The starting design is a nanobody (VHH) that sits against a mostly helical surface of its target, an ABM domain-containing protein from Catenulispora.

Target sequence: MSILSHARFTASEGQTESFERIIAELAARAIAEPGTLMYRFFRGTPGTYAVIEQYADAEAAQAHQAANADLLAQIDGCTKEVSITLHGPVGPEIREWAQQAPNVTLFEEPI

Starting design: EVQLVESGGGVVQPGGSLRLSCVASRITVSKYAWAWYRQTPGNQRDWLATIMTDGSTKYADSVKGRFTVSRDNAKNTVYLQMNSLRPEDTALYYCRDVQWGYWGQGTLVTVSS

Residues are numbered sequentially along each chain, not by an antibody scheme. The structures and binding effects described here are plausible, but all are computed predictions rather than measurements.

The binder's framework takes a large part in the interface: Y37 and W47 lie against target A73 and its neighbours, R45 forms a salt bridge with target D76, and K58 forms one with target D70. In CDR2, M52 rests on target A69 and D70. In CDR3, R96 also pairs with target D76, while V98, Q99 and W100 meet target A69, Q65 and W97, respectively. Each step edits the best design so far, called the template.

## Step 1: Q99->P

The CDR3 edit Q99->P ranks far better and gives a new template. Glutamine touches target Q65 and makes a backbone hydrogen bond to it. Proline still touches Q65, but adds target L72 and W97 and makes its backbone hydrogen bond to W97. The pose shifts, bringing binder V2, V98 and W100 against target Q100, L72 and F9, respectively, while W100 leaves target E93 and I94. Proline restricts the backbone, and probably holds the loop in a shape suited to this hydrophobic patch.

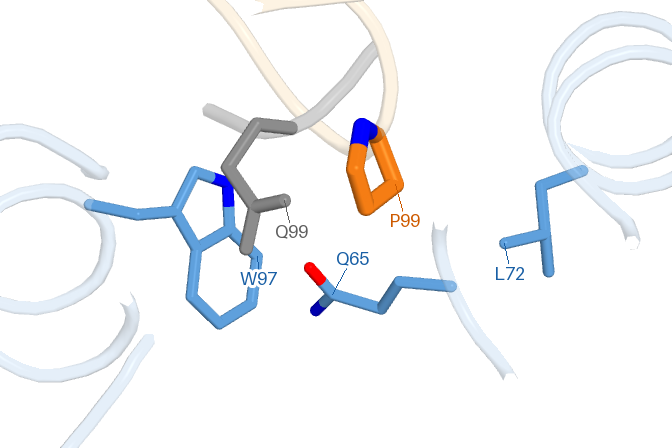
Q99->P with target Q65, L72 and W97, the old binder laid onto the new pose (old side chain gray, new orange, target residues blue). Here and below, any dashes link polar atoms that lie close in one sampled model; some don't hold up in repeat predictions, and the text doesn't count them.

## Step 2: W100->L

Next along CDR3, W100->L is predicted to be harmful, so the template stands. Tryptophan lies among target F9, I75, D76, V82, I84 and W97, whereas leucine keeps only W97. Binder V98 and P99 also lose target L72. Leucine is hydrophobic but seems too small for this site.

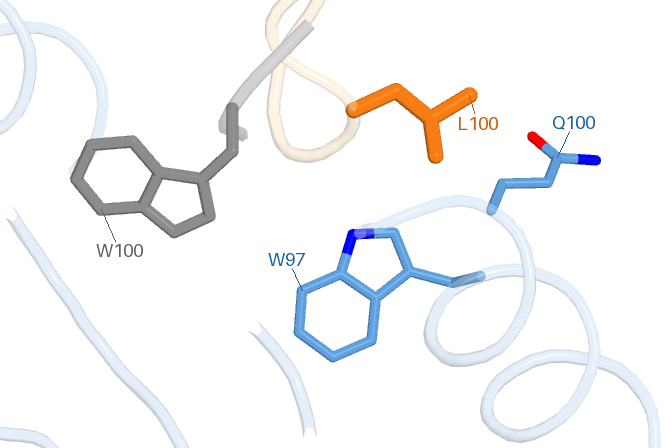
W100->L with target W97 and Q100, the old binder laid onto the new pose.

## Step 3: R96->Y

The calculation strongly disfavors R96->Y in CDR3. Arginine lies against target D76 and forms a salt bridge with it, but with tyrosine the binder cannot be placed reliably. Loss of the charge pair is a likely cause.

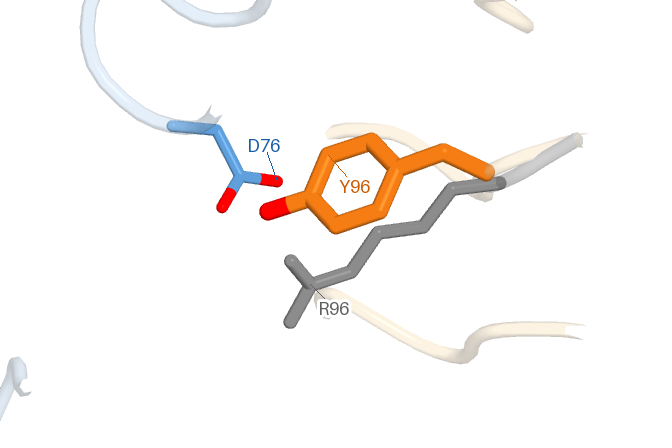
R96->Y with target D76, the variant laid onto the template's pose.

## Step 4: R96->L

R96->L ranks far worse than the template, and no dependable pose emerges. Leucine is smaller than tyrosine, so ring bulk is unlikely to be the whole problem. Neither residue balances the negative charge of target D76.

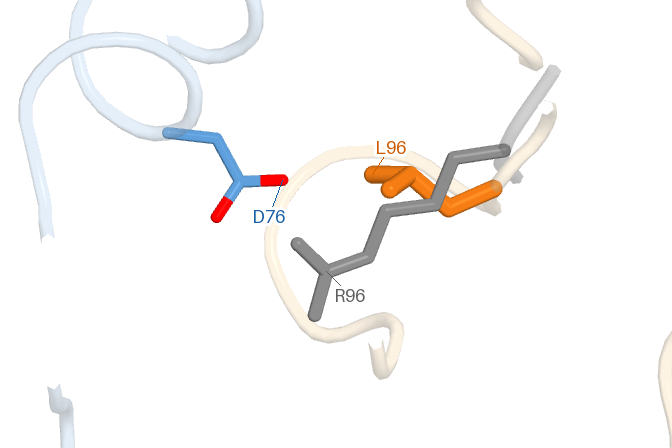
R96->L beside target D76.

## Step 5: V98->L

V98->L, in CDR3, is expected to reduce affinity and is not kept. Valine fits against target A69, L72 and A73, while leucine loses L72 despite being larger. The compact, beta-branched side chain appears to match this helix face better.

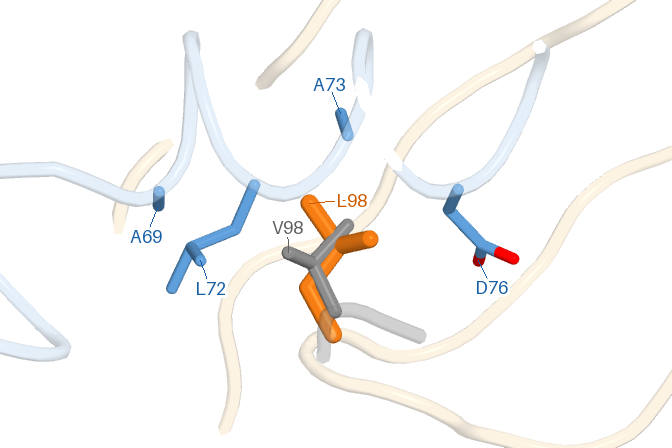
V98->L with target A69, L72, A73 and D76.

## Step 6: M52->Y

In CDR2, M52->Y is predicted to be very harmful. Flexible methionine lies across target A69 and D70, but tyrosine leaves the pose uncertain. A rigid ring may not fit so close to the helix.

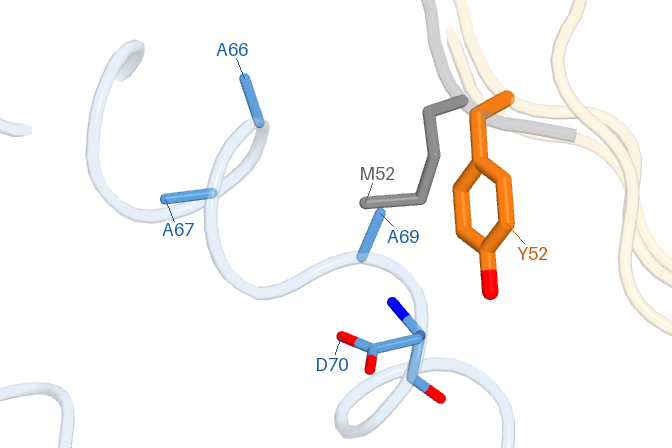
M52->Y with target A66, A67, A69 and D70.

## Step 7: T50->H

T50->H, also in CDR2, is strongly disfavored by the calculation. Threonine sits against target D70, and the histidine variant has no trustworthy placement. Histidine can hydrogen-bond to aspartate, but here it probably lacks the room.

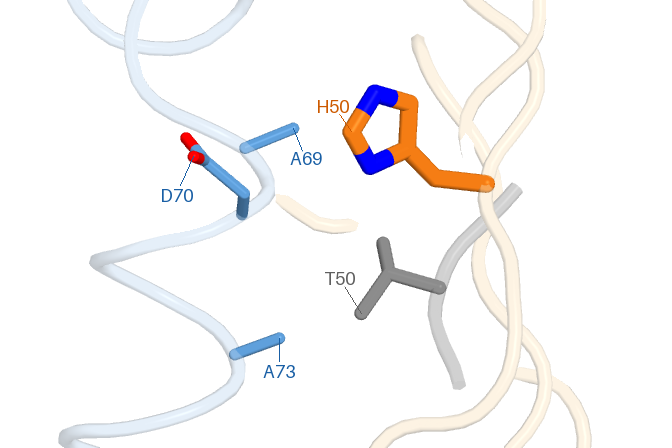
T50->H with target A69, D70 and A73.

## Step 8: T50->Y

With T50->Y, the design ranks far worse, so threonine stays. The pose is again unresolved. This fits the idea that the space beside target D70 suits a small side chain.

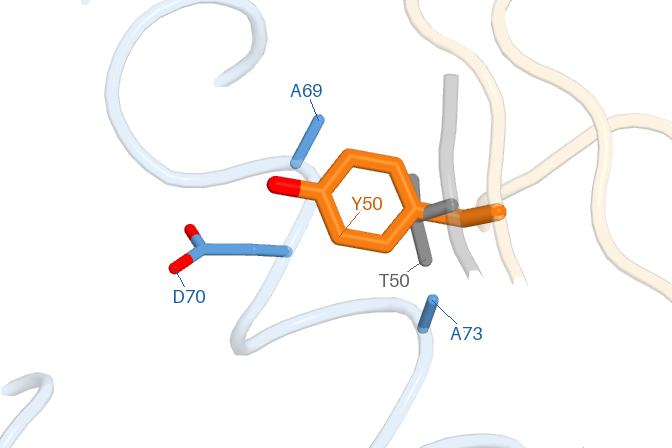
T50->Y with target A69, D70 and A73.

## Step 9: M52->W

M52->W is expected to reduce affinity sharply, and methionine remains. No convincing arrangement replaces its contact with target A69 and D70. Taken together, the aromatic edits at binder positions 50 and 52 suggest that CDR2 has little clearance over the helix.

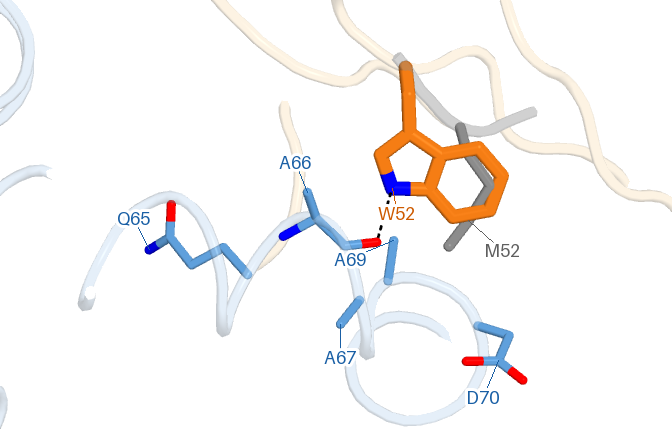
M52->W with target Q65, A66, A67, A69 and D70.

## Step 10: Y102->L

At the end of CDR3, Y102->L ranks worse and is dropped. Tyrosine spans target Q100 and P102, where a helix gives way to a loop. Leucine reaches only P102, presumably because it is shorter.

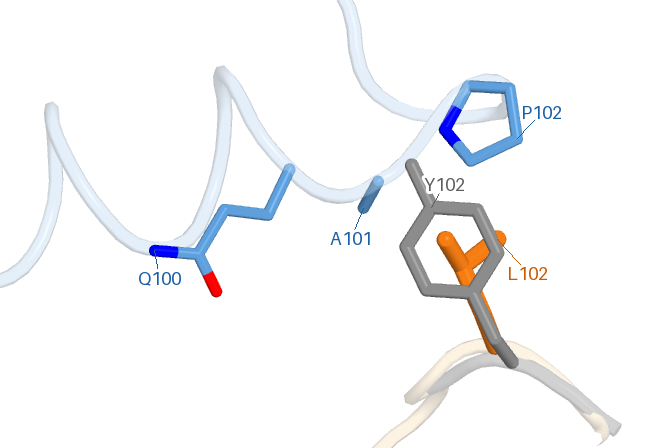
Y102->L with target Q100, A101 and P102.

## Step 11: P99->S

P99->S is predicted to be very harmful. Proline nestles against target Q65, L72 and W97, whereas the serine variant cannot be positioned with confidence. Small, polar serine likely gives up both nonpolar contact and backbone restraint.

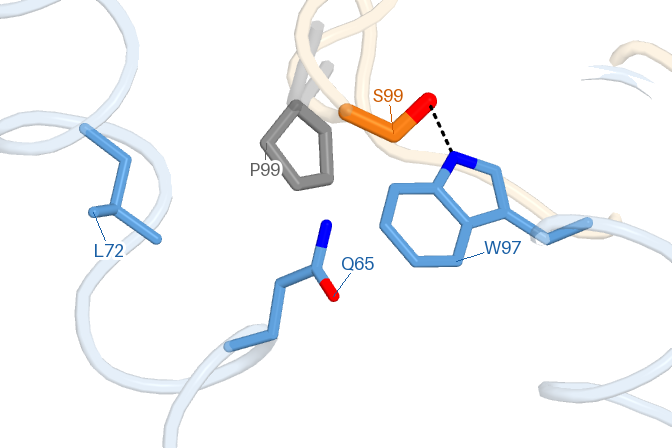
P99->S with target Q65, L72 and W97.

## Step 12: R96->M

R96->M is strongly disfavored by the calculation, and its pose is in doubt. Methionine is long and flexible like arginine but cannot form the salt bridge with target D76. Neutral side chains of quite different shapes all fare badly, which points to charge as the key property.

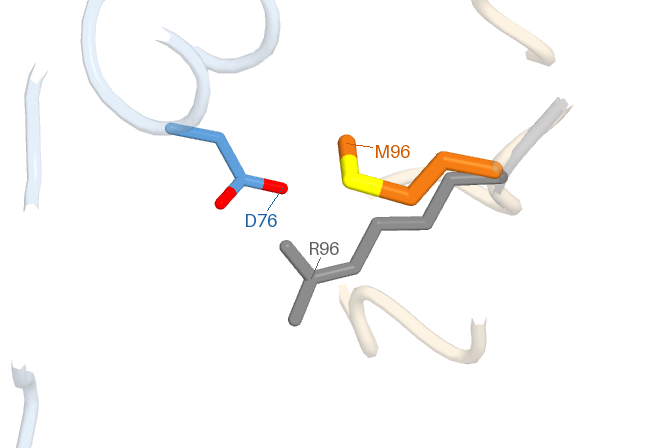
R96->M with target D76, the variant laid onto the template's pose.

## Step 13: Y32->R

In CDR1, Y32->R is expected to enhance affinity, and it joins Q99->P in the template. Tyrosine leans on target W97, while arginine instead forms a hydrogen bond to target Q100. Its long chain, tipped with hydrogen-bond donors, seems well suited to reaching that polar partner.

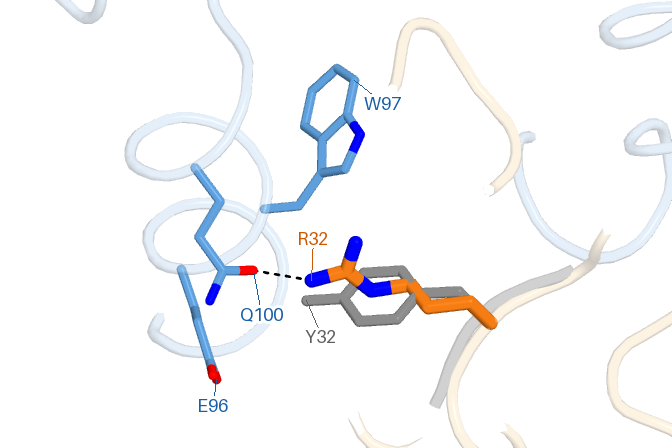
Y32->R with target E96, W97 and Q100.

## Step 14: R32->Q

R32->Q ranks far worse than the updated template. The hydrogen bond to target Q100 disappears, and glutamine only grazes target W97. It apparently offers neither the reach of arginine nor the broad surface of tyrosine.

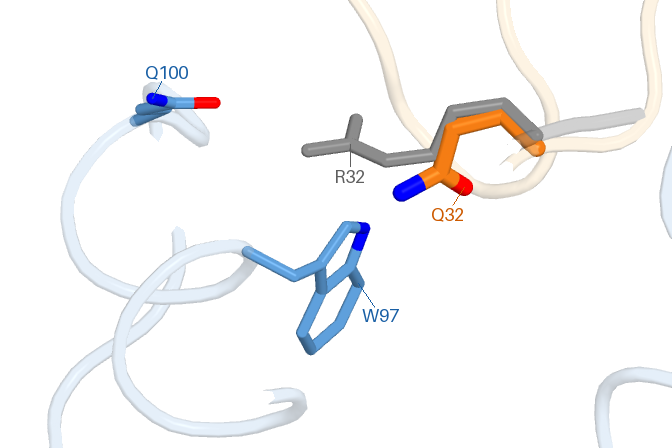
R32->Q with target W97 and Q100.

## Step 15: P99->M

The calculation disfavors P99->M, so proline stays. Methionine keeps target Q65 but loses L72 and W97, including the backbone hydrogen bond. Binder W100 also loses target F9 and V82, although binder Y37 gains contact with target A73. A nonpolar side chain alone seems insufficient, which supports a role for proline in shaping the loop.

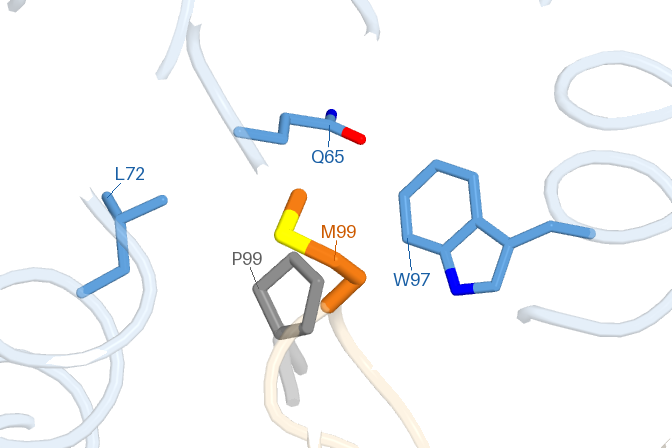
P99->M with target Q65, L72 and W97.

## Step 16: Y102->D

Y102->D is expected to reduce affinity greatly and is discarded. In this template, tyrosine covers target Q100 and P102 and hydrogen-bonds to the Q100 backbone. Aspartate scarcely reaches P102, and added contact between binder R96 and target D76 does not compensate. Being charged as well as short, aspartate is probably a poorer substitute for the ring than leucine.

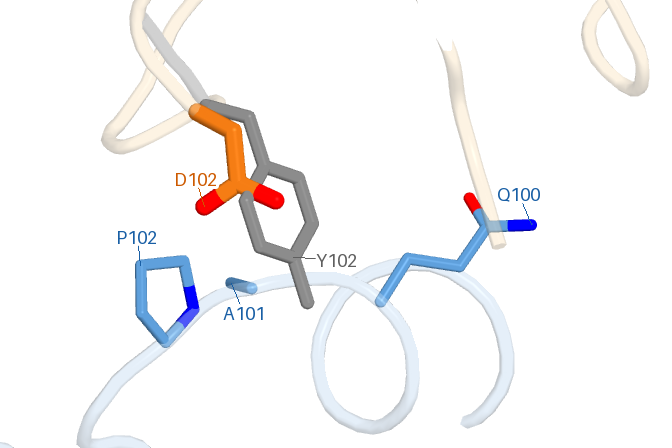
Y102->D with target Q100, A101 and P102.

## Step 17: T53->I

The CDR2 edit T53->I is predicted to be helpful and enters the template. Both side chains only brush target A66, so direct contact does not explain the gain. Elsewhere, binder Y37 settles against target A73 and binder R96 against target D76, which may reflect a small adjustment in fit.

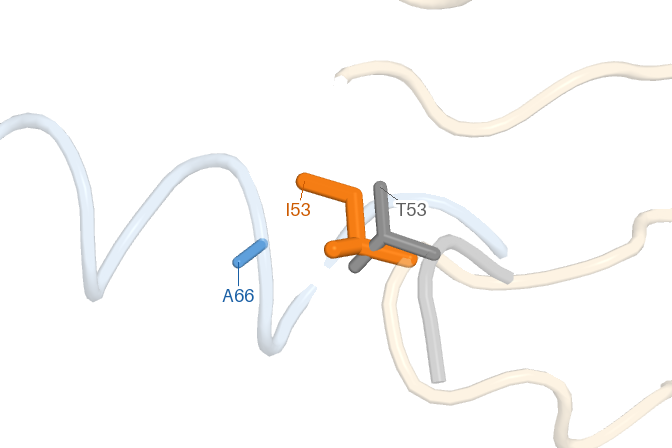
T53->I beside target A66.

## The final design and what the target wants

The best design carries Q99->P, Y32->R and T53->I. It ranks far better than the start, and its interface is predicted with confidence.

Final design: EVQLVESGGGVVQPGGSLRLSCVASRITVSKRAWAWYRQTPGNQRDWLATIMIDGSTKYADSVKGRFTVSRDNAKNTVYLQMNSLRPEDTALYYCRDVPWGYWGQGTLVTVSS

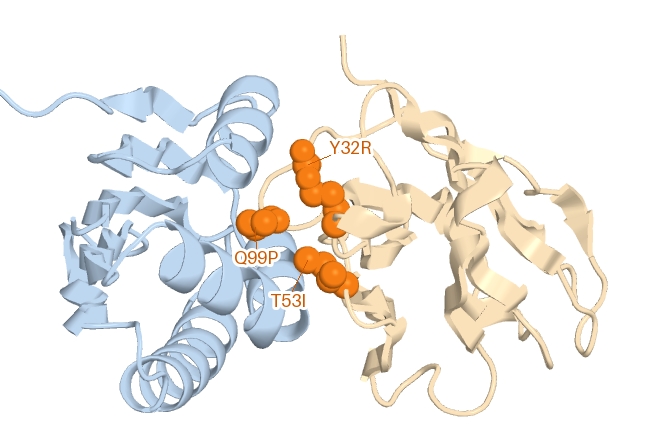
The whole final complex, with the target pale blue, the binder pale orange and the side chains changed by Q99->P, Y32->R and T53->I as orange spheres.

The predictions favor a CDR3 fitted to the target's hydrophobic patch at F9, L72, V82, I84 and W97. On the binder, that means compact valine at 98, rigid proline at 99 and a large aromatic side chain at 100. They also favor a positive charge at binder position 96, opposite target D76. Framework Y37, W47 and K58 hold the target helix around D70 and A73, though no step tests them.

Around target Q100, the preferred binder residues are a long hydrogen-bond donor, arginine, at 32 and tyrosine at 102. In CDR2, the predictions favor small threonine at 50, flexible methionine at 52 and, for less clear reasons, isoleucine at 53. They argue against neutral residues at 96, aromatic rings at 50 or 52, a longer side chain at 98, replacing proline at 99, and smaller side chains at 32, 100 or 102.